Researcher: The site on bacterial CheW mixes exposed hydrophobic side chains with charged residues and open backbone groups. How can a minibinder cover the greasy parts while giving the polar ones partners?

The target sequence is MNSETISSHRNADLGLEDKAGKYLTFKMGKEEYGIEIMKVFEIIGLMEITPVPRTPKFIRGVINLRGKIIPVVDLRLKFELPRREDSERTCIIVVQIARAANYMTMGIIVDDVCEVIYISANQIEPTPSFGENVNTEFIKGVGQINQNVIMLLDIDKILTGGEVDLIEKTVN

The starting binder, our first incumbent, is SDEEIDEDLEESIERFKKSKITMLLVSAEDEERAERYVERVMERLKDVAEAKEIHPGPLIIDGELRYRYLIKFRRKR

Predicted complex (target, then binder):
């Protein structure tokens, strides 16, 4: 018996039920990703981003959204994906990231938003590593929908504690 | 009133029109107001997009319930 067969049979037993739910899917490059719809606060077209000096390249800067200054992170750079030029389909997904006692709001630049879909536990495979350049800690699992592979992200874990602290200093 | 709702939505509508994105999310602290936001967004954008899906998703933010709707559009270009 190989590891793939064992993983398949144990999806429900490994607590993947917590990962079932509605996801907003989107593209970065050729790959499709998903985040829980409950983490999404707003979806907006790309707008002028004010650069902040002396920040890592994946921090594109800040936007002013109805008077609130929100940091914007380019996940394509964070994940070291092939660079794509911004287009009319480029989106900022405004998300809320859990902190110990609070939440942090930030924008995430993606190439295009795709679907809102329900993903059940039996459609989710546990993560083995997906690509060498992707930190697997922030991957909730891999969804298989309509012969497409969707990498399901845990938005709360995409940034390290140090990166979150840096971003907060940048905007606060 | 519908005039107040239109003012609240103006920035979001203009930003949507300046892009090719296909989704908008509206929210309010009151369910009836959130539903009116959906209706007004659909009306204000009817020349550029057709709503194809409407997804409710209430959420608690900072201890307060927010009524949210995500609207997926098909653009009419």
């Amino acid at each position: 018996m190989n590891s793939e067969t064992i993983s398949s049979h144990r999806n429900a037993d490994l607590g993947l039920e917590d990962k079932a739910g509605k996801y907003l899917t989107f593209k970065m490059g050729k790959e499709e990703y998903g985040i829980e719809i409950m983490k999404v606060f707003e979806i907006i077209g790309l707008m002028e981003i004010t650069p902040v000096p002396r920040t890592p390249k994946f921090i594109r800067g800040v936007i002013n959204l109805r008077g609130k200054i929100i940091p914007v992170v380019d996940l394509r750079l964070k994940f070291e994906l092939p660079r794509r030029e911004d287009s009319e389909r480029t989106c900022i997904i405004v998300v809320q990231i859990a902190r110990a006692a609070n939440y942090m709001t930030m924008g995430i630049i993606v190439d295009d938003v795709c679907e809102v879909i329900y993903i059940s536990a039996n459609q989710i495979e546990p993560t083995p590593s997906f690509g060498e350049n992707v930190n697997t800690e922030f991957i909730k699992g891999v969804g298989q929908i309509n012969q497409n592979v969707i990498m399901l992200l845990d938005i709360d874990k995409i940034l390290t504690g140090g990166e979150v602290d840096l971003i907060e200093k940048t905007v606060n | 009133s519908d005039e107040e709702i239109d003012e609240d939505l103006e920035e979001s509508i203009e930003r949507f029109k300046k892009s090719k994105i296909t989704m908008l999310l509206v929210s309010a602290e009151d369910e009836e107001r959130a539903e009116r936001y959906v209706e007004r967004v659909m009306e204000r954008l009817k020349d550029v997009a057709e709503a194809k899906e409407i997804h409710p998703g209430p959420l608690i933010i900072d201890g307060e319930l927010r009524y949210r709707y995500l609207i997926k559009f098909r653009r009419k270009r």

Modeller: Every structure here, and every gain, loss or tie, is a computed estimate rather than a measurement. Each candidate carries replacements in the binder and is compared with the incumbent, the best design so far.

Researcher: What does p.Leu24Tyr do in the first strand?

Modeller: Predicted affinity is about the same, so the incumbent stays. Binder Leu24 only grazes target Ile43, and tyrosine finds no lasting contact, although binder Ile21 now packs against Ile43.

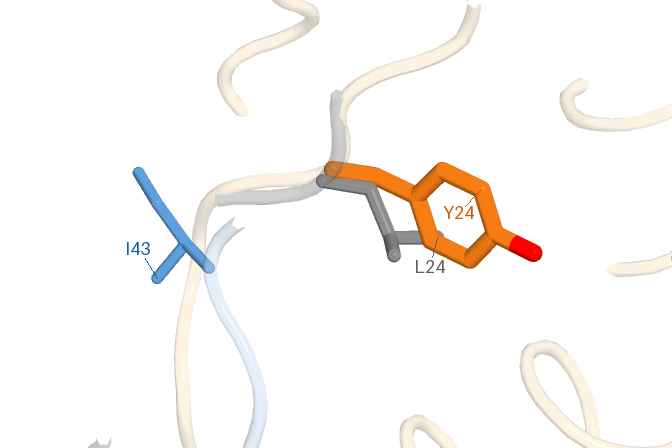
p.Leu24Tyr beside target Ile43, with the old side chain gray, the new one orange and target residues blue. In every panel, a dashed line is a polar contact in that particular model; only those that persist from model to model count as bonds in the text.

Researcher: And p.Arg15Glu/p.Arg68Leu?

Modeller: That candidate is predicted to bind far worse, with no reliable placement on CheW. Helical Arg15 rests on target Met47, near the like-charged Arg66, while Arg68, in the fourth strand, hydrogen-bonds to the backbone of target Ile37 and Val40. Leucine's side chain cannot make those bonds, but either replacement could be responsible.

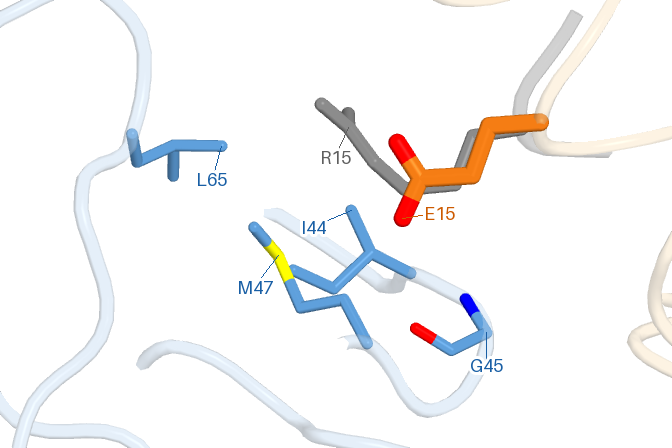
p.Arg15Glu overlaid on the incumbent's pose, near target Ile44, Gly45, Met47 and Leu65.

Researcher: How about p.Met23Ile, in the first strand?

Modeller: Predicted affinity is much lower, and the binding mode becomes uncertain. Met23 lies across the target's Leu24, Ile43, Val113, Glu115 and Val116. A long, flexible chain probably fits that patch in a way a shorter, branched one cannot.

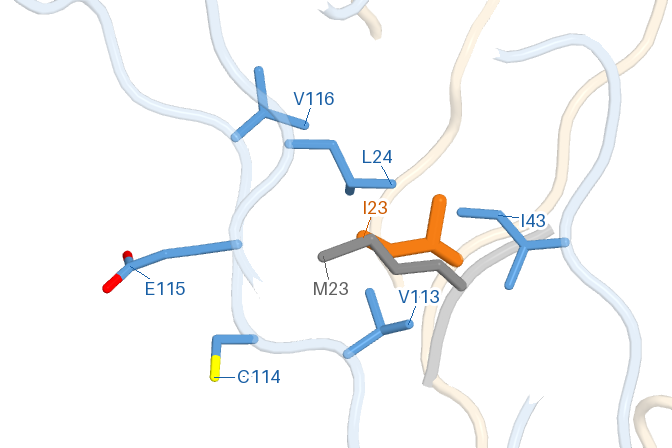
p.Met23Ile with target Leu24, Ile43 and Val113 through Val116.

Researcher: What happens with p.Ile21Gly, in the preceding loop?

Modeller: It is predicted to bind worse, without a dependable pose. Ile21 covers target Ile44, Gly45 and Cys91. Glycine gives up that hydrophobic contact and may also loosen the loop.

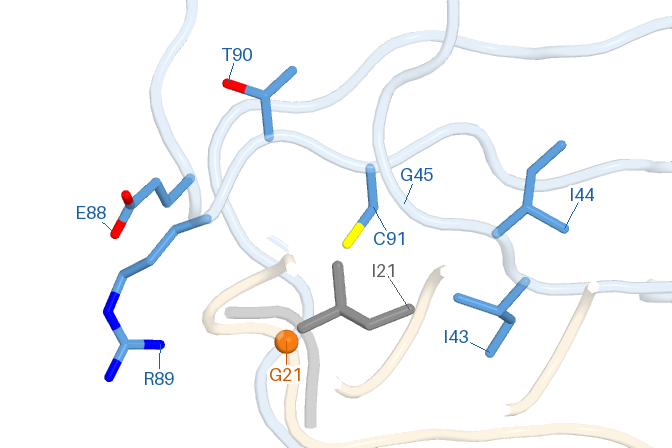
p.Ile21Gly near target Ile43 through Gly45 and Glu88 through Cys91.

Researcher: What about p.Asp62Phe/p.Arg68Val?

Modeller: Predicted affinity falls sharply, and no convincing complex emerges. Loop residue Asp62 only brushes target Tyr103, whereas valine removes the side chain of Arg68 that bonds to the target backbone. Both candidates lacking this arginine fare badly, which suggests it matters, though neither isolates it.

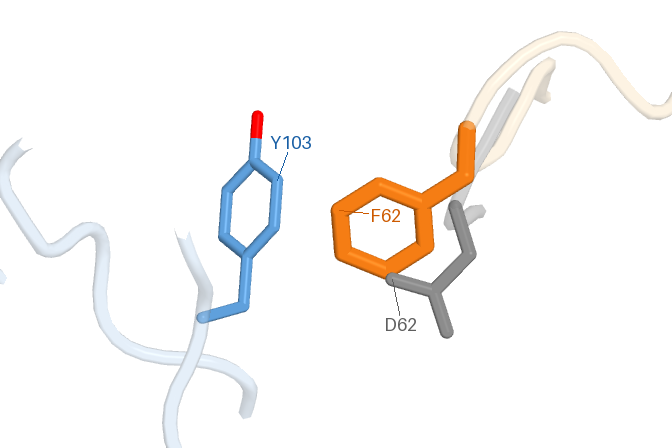
p.Asp62Phe overlaid on the incumbent's pose, beside target Tyr103.

Researcher: How does p.Glu53Phe fare in the second strand?

Modeller: It is predicted to bind much worse, and its placement is unreliable. Glu53 sits near target Glu115, so removing its charge might seem helpful. The contacts don't explain the loss.

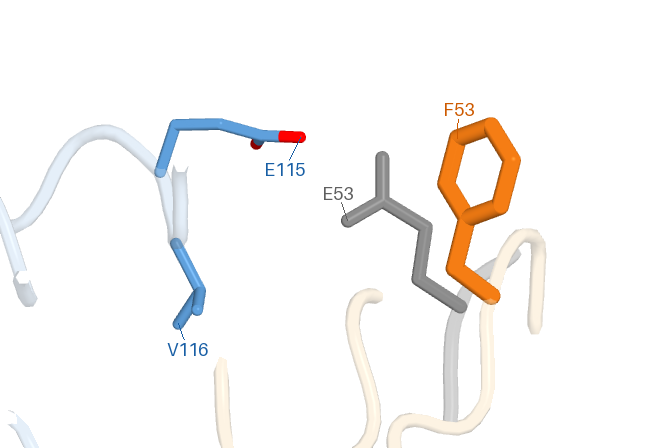
p.Glu53Phe next to target Glu115 and Val116.

Researcher: And p.Ser12Phe, in the first helix?

Modeller: Predicted affinity is far lower, with no trustworthy pose. Ser12 lightly touches target Glu42 and Arg66. A large nonpolar ring may be too bulky beside those charged residues.

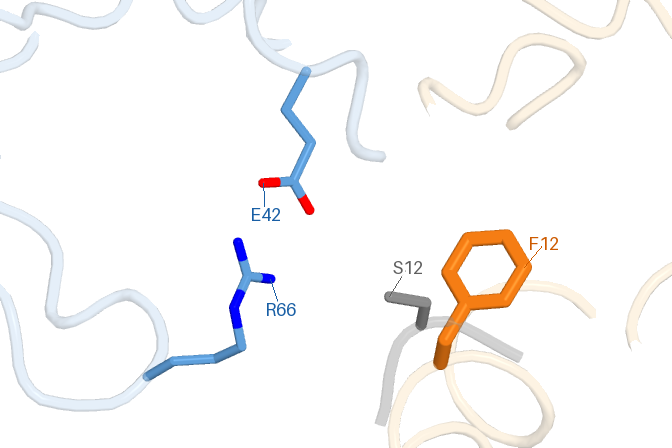
p.Ser12Phe overlaid on the incumbent's pose, near target Glu42 and Arg66.

Researcher: What comes of p.Leu24Ala/p.Asp62Ser?

Modeller: The pair is predicted to bind far worse and has no well-defined pose. Binder Leu24 and Asp62 hardly meet target Ile43 and Tyr103, so lost contacts explain little. One or both may support the binder's own fold. The starting design remains the incumbent.

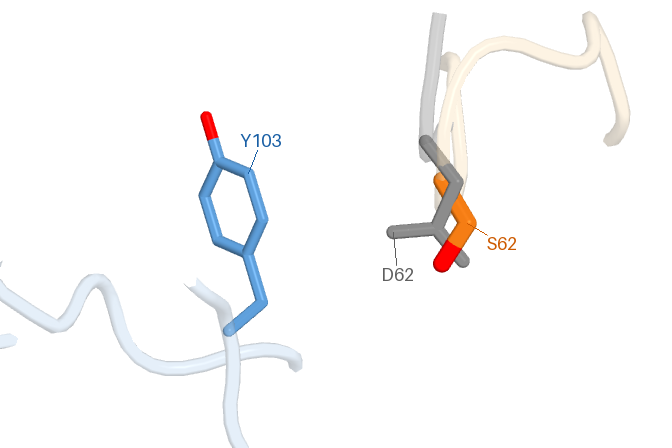
p.Asp62Ser overlaid on the incumbent's pose, beside target Tyr103.

Researcher: What does p.Leu25Ile do in the first strand?

Modeller: Predicted affinity is higher, and this becomes the incumbent. Leucine packs against target Val40 and Glu42; isoleucine keeps both and adds Phe41 and Ile43, although binder Arg15 loses target Met47. Branching next to the backbone favors strand geometry and may seat the side chain more snugly.

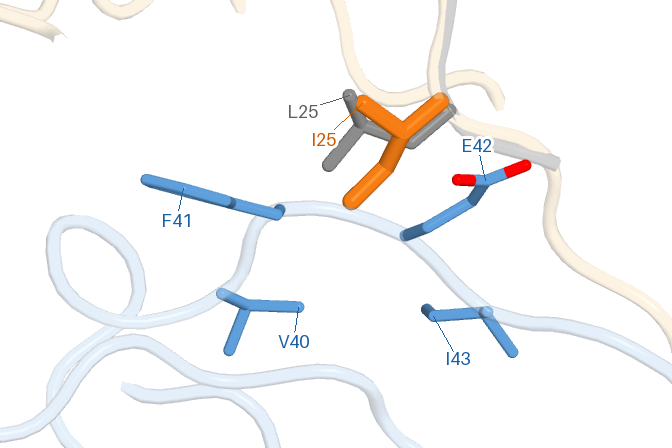
p.Leu25Ile against target Val40, Phe41, Glu42 and Ile43.

Researcher: And p.Glu11Ser/p.Lys72Tyr?

Modeller: This candidate is predicted to bind much worse, with its position on CheW unresolved. Helical Glu11 only skims target Arg66, but Lys72, in the fourth strand, forms a salt bridge with target Glu115. Tyrosine cannot supply that charge, a plausible cause that the paired replacements leave unproven.

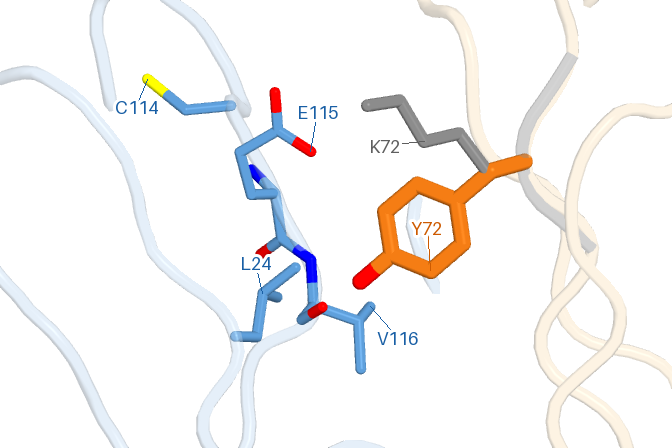
p.Lys72Tyr overlaid on the incumbent's pose, near target Leu24, Cys114, Glu115 and Val116.

Researcher: How about p.Thr22Trp, in the loop before the first strand?

Modeller: Predicted affinity is lower. Threonine makes only glancing contact with target Val113, while tryptophan packs on both Val113 and Cys114. The added contact doesn't account for the decline, and the incumbent stands.

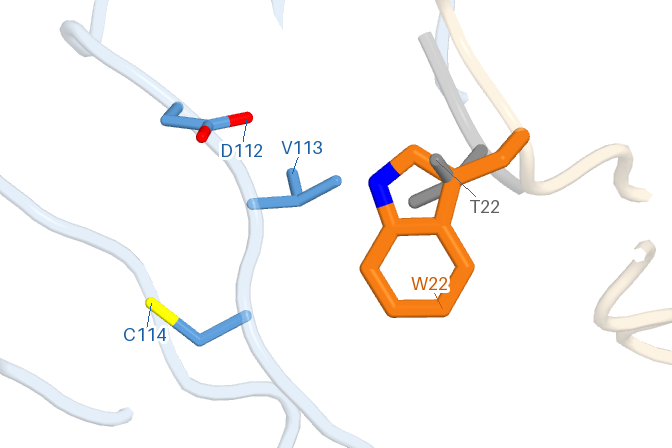
p.Thr22Trp beside target Asp112, Val113 and Cys114.

Researcher: What about p.Gly57Tyr, in the loop after the second strand?

Modeller: It is predicted to bind far better and takes over as incumbent, keeping Ile25. Glycine has no stable contact, whereas tyrosine packs on target Ile37 and hydrogen-bonds to the backbone of Val40. A ring with a polar tip seems well suited to a greasy spot beside exposed backbone. Binder Arg68 also trades its backbone bond from target Ile37 to Phe41 and packs there, while binder Ile25 loses Phe41.

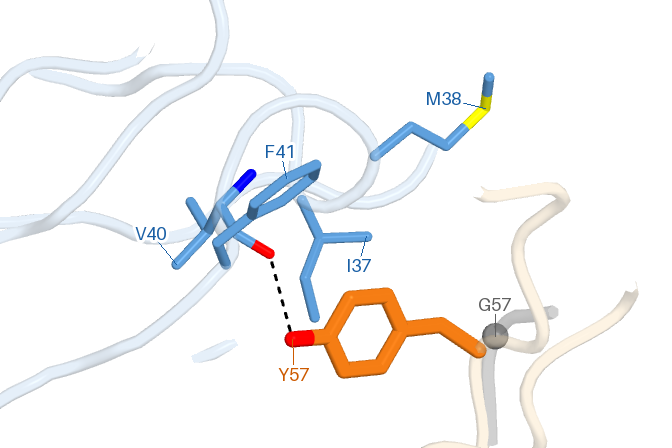
p.Gly57Tyr among target Ile37, Met38, Val40 and Phe41.

Researcher: What follows from p.Met23Leu/p.Tyr57Val?

Modeller: Predicted affinity is far lower, so both are discarded. Leucine keeps target Ile43, Val113 and Glu115 but loses the target's Leu24 and Val116. Valine still touches target Ile37, without the hydrogen bond to Val40. Binder Arg68 swings back from Phe41 to Ile37, and a new backbone bond from binder Pro56 to target Lys22 apparently cannot compensate. Either replacement may contribute.

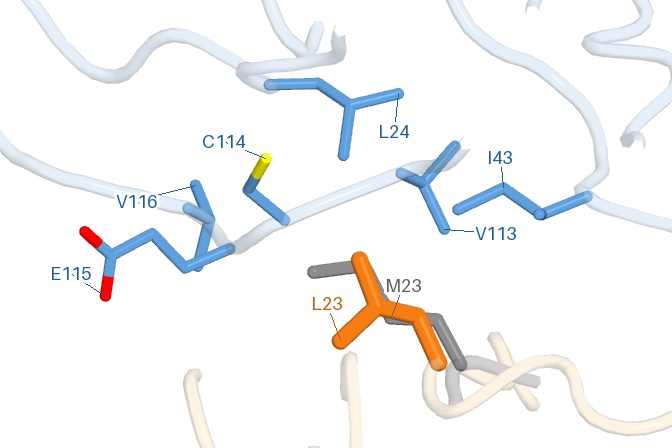
p.Met23Leu with target Leu24, Ile43 and Val113 through Val116.

Researcher: And p.Glu10Arg, in the first helix?

Modeller: Predicted affinity is essentially unchanged, as is the incumbent. Neither side chain keeps contact with CheW, which probably explains why reversing the charge matters so little.

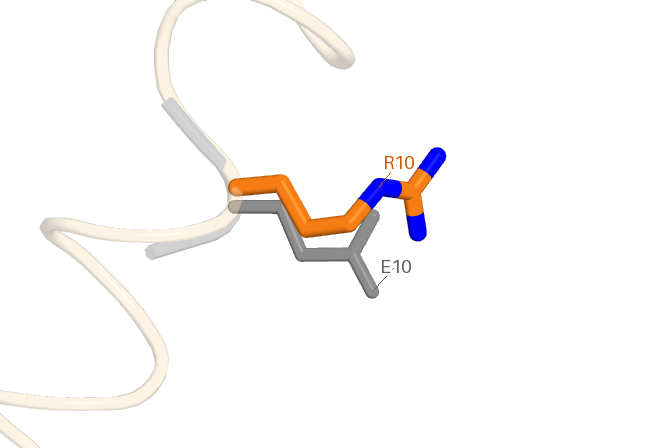
p.Glu10Arg, with no target residue close enough to be drawn.

Researcher: How does p.Glu11Asp/p.Leu59Gly fare?

Modeller: It is predicted to bind better, and both replacements enter the incumbent. Glu11 by now packs on target Arg66; the shorter aspartate keeps that contact and adds a salt bridge. In the third strand, Leu59 packs on target Met38 and Phe41, while glycine scarcely reaches Met38. Its neighbors adjust: binder Tyr57 gains Met38, Ile25 regains Phe41, and Arg68 leaves Phe41 to bond with the backbone of Met38. The gain could come from the charge pair, the freed space or both.

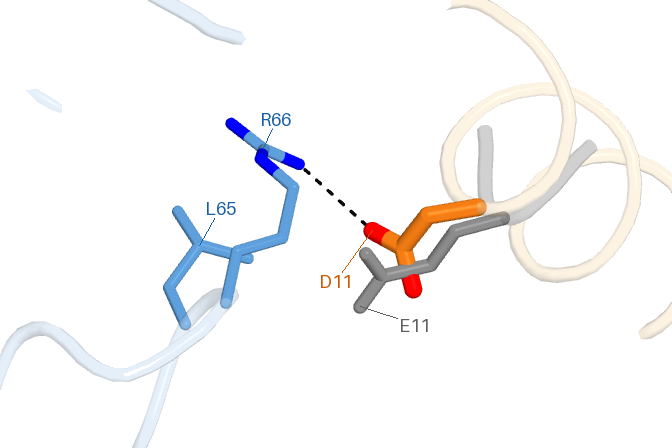
p.Glu11Asp beside target Leu65 and Arg66.

Researcher: What does p.Ile25Met do?

Modeller: Predicted affinity is much lower. Methionine keeps isoleucine's contacts with target Phe41, Glu42 and Ile43, and adds Ile37, Val40 and a backbone-to-backbone hydrogen bond with Ile43. But the binder shifts: its Asp11 loses the salt bridge with target Arg66 and moves to Met47, while its Arg15 meets target Ile44 and Gly45. The longer side chain seems to gain local contact at the expense of the overall fit.

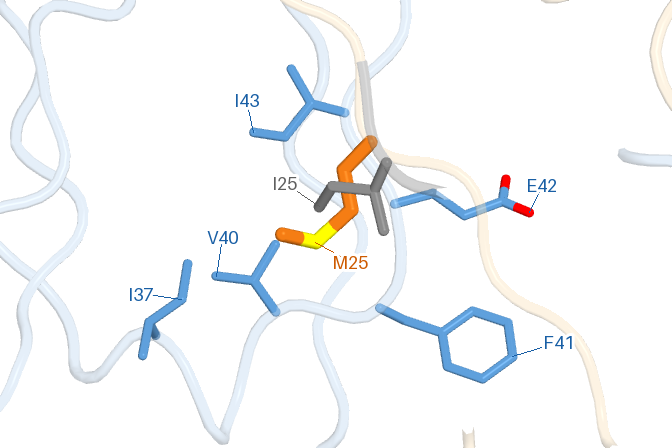
p.Ile25Met with target Ile37 and Val40 through Ile43.

Researcher: Which design comes out best overall?

Modeller: The one carrying p.Glu11Asp/p.Leu25Ile/p.Gly57Tyr/p.Leu59Gly. It is predicted to bind far better than the start, with a confidently modelled interface.

Its sequence is SDEEIDEDLEDSIERFKKSKITMLIVSAEDEERAERYVERVMERLKDVAEAKEIHPYPGIIDGELRYRYLIKFRRKR

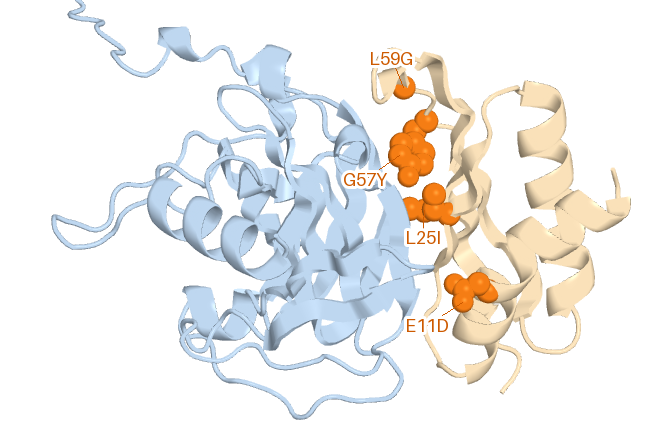
The whole final complex, with the target pale blue, the binder pale orange and side chains that differ from the start as orange spheres.

Researcher: So what does this target want from a binder?

Modeller: The predictions favor closely fitted hydrophobic side chains along the target's strands: binder Ile21 over target Ile43 to Gly45 and Cys91, flexible Met23 reaching target Leu24 and Val113 to Glu115, and compact Ile25 on target Phe41 to Ile43. They also favor tyrosine at binder position 57, covering target Ile37 and Met38 while bonding to the backbone of Val40.

Around that core, the favored design has Arg68 bonding to the target backbone, Lys72 paired with target Glu115, and Asp11 paired with target Arg66, together with glycine at binder position 59. The evidence for each of these comes from paired replacements, so it is less direct.

The predictions argue against stripping the side chain from binder position 21, branching at 23, methionine at 25, and bulky aromatics at 12, 22 or 53. Extra contact alone is a poor guide: a side chain has to suit its spot while leaving the rest of the interface well seated.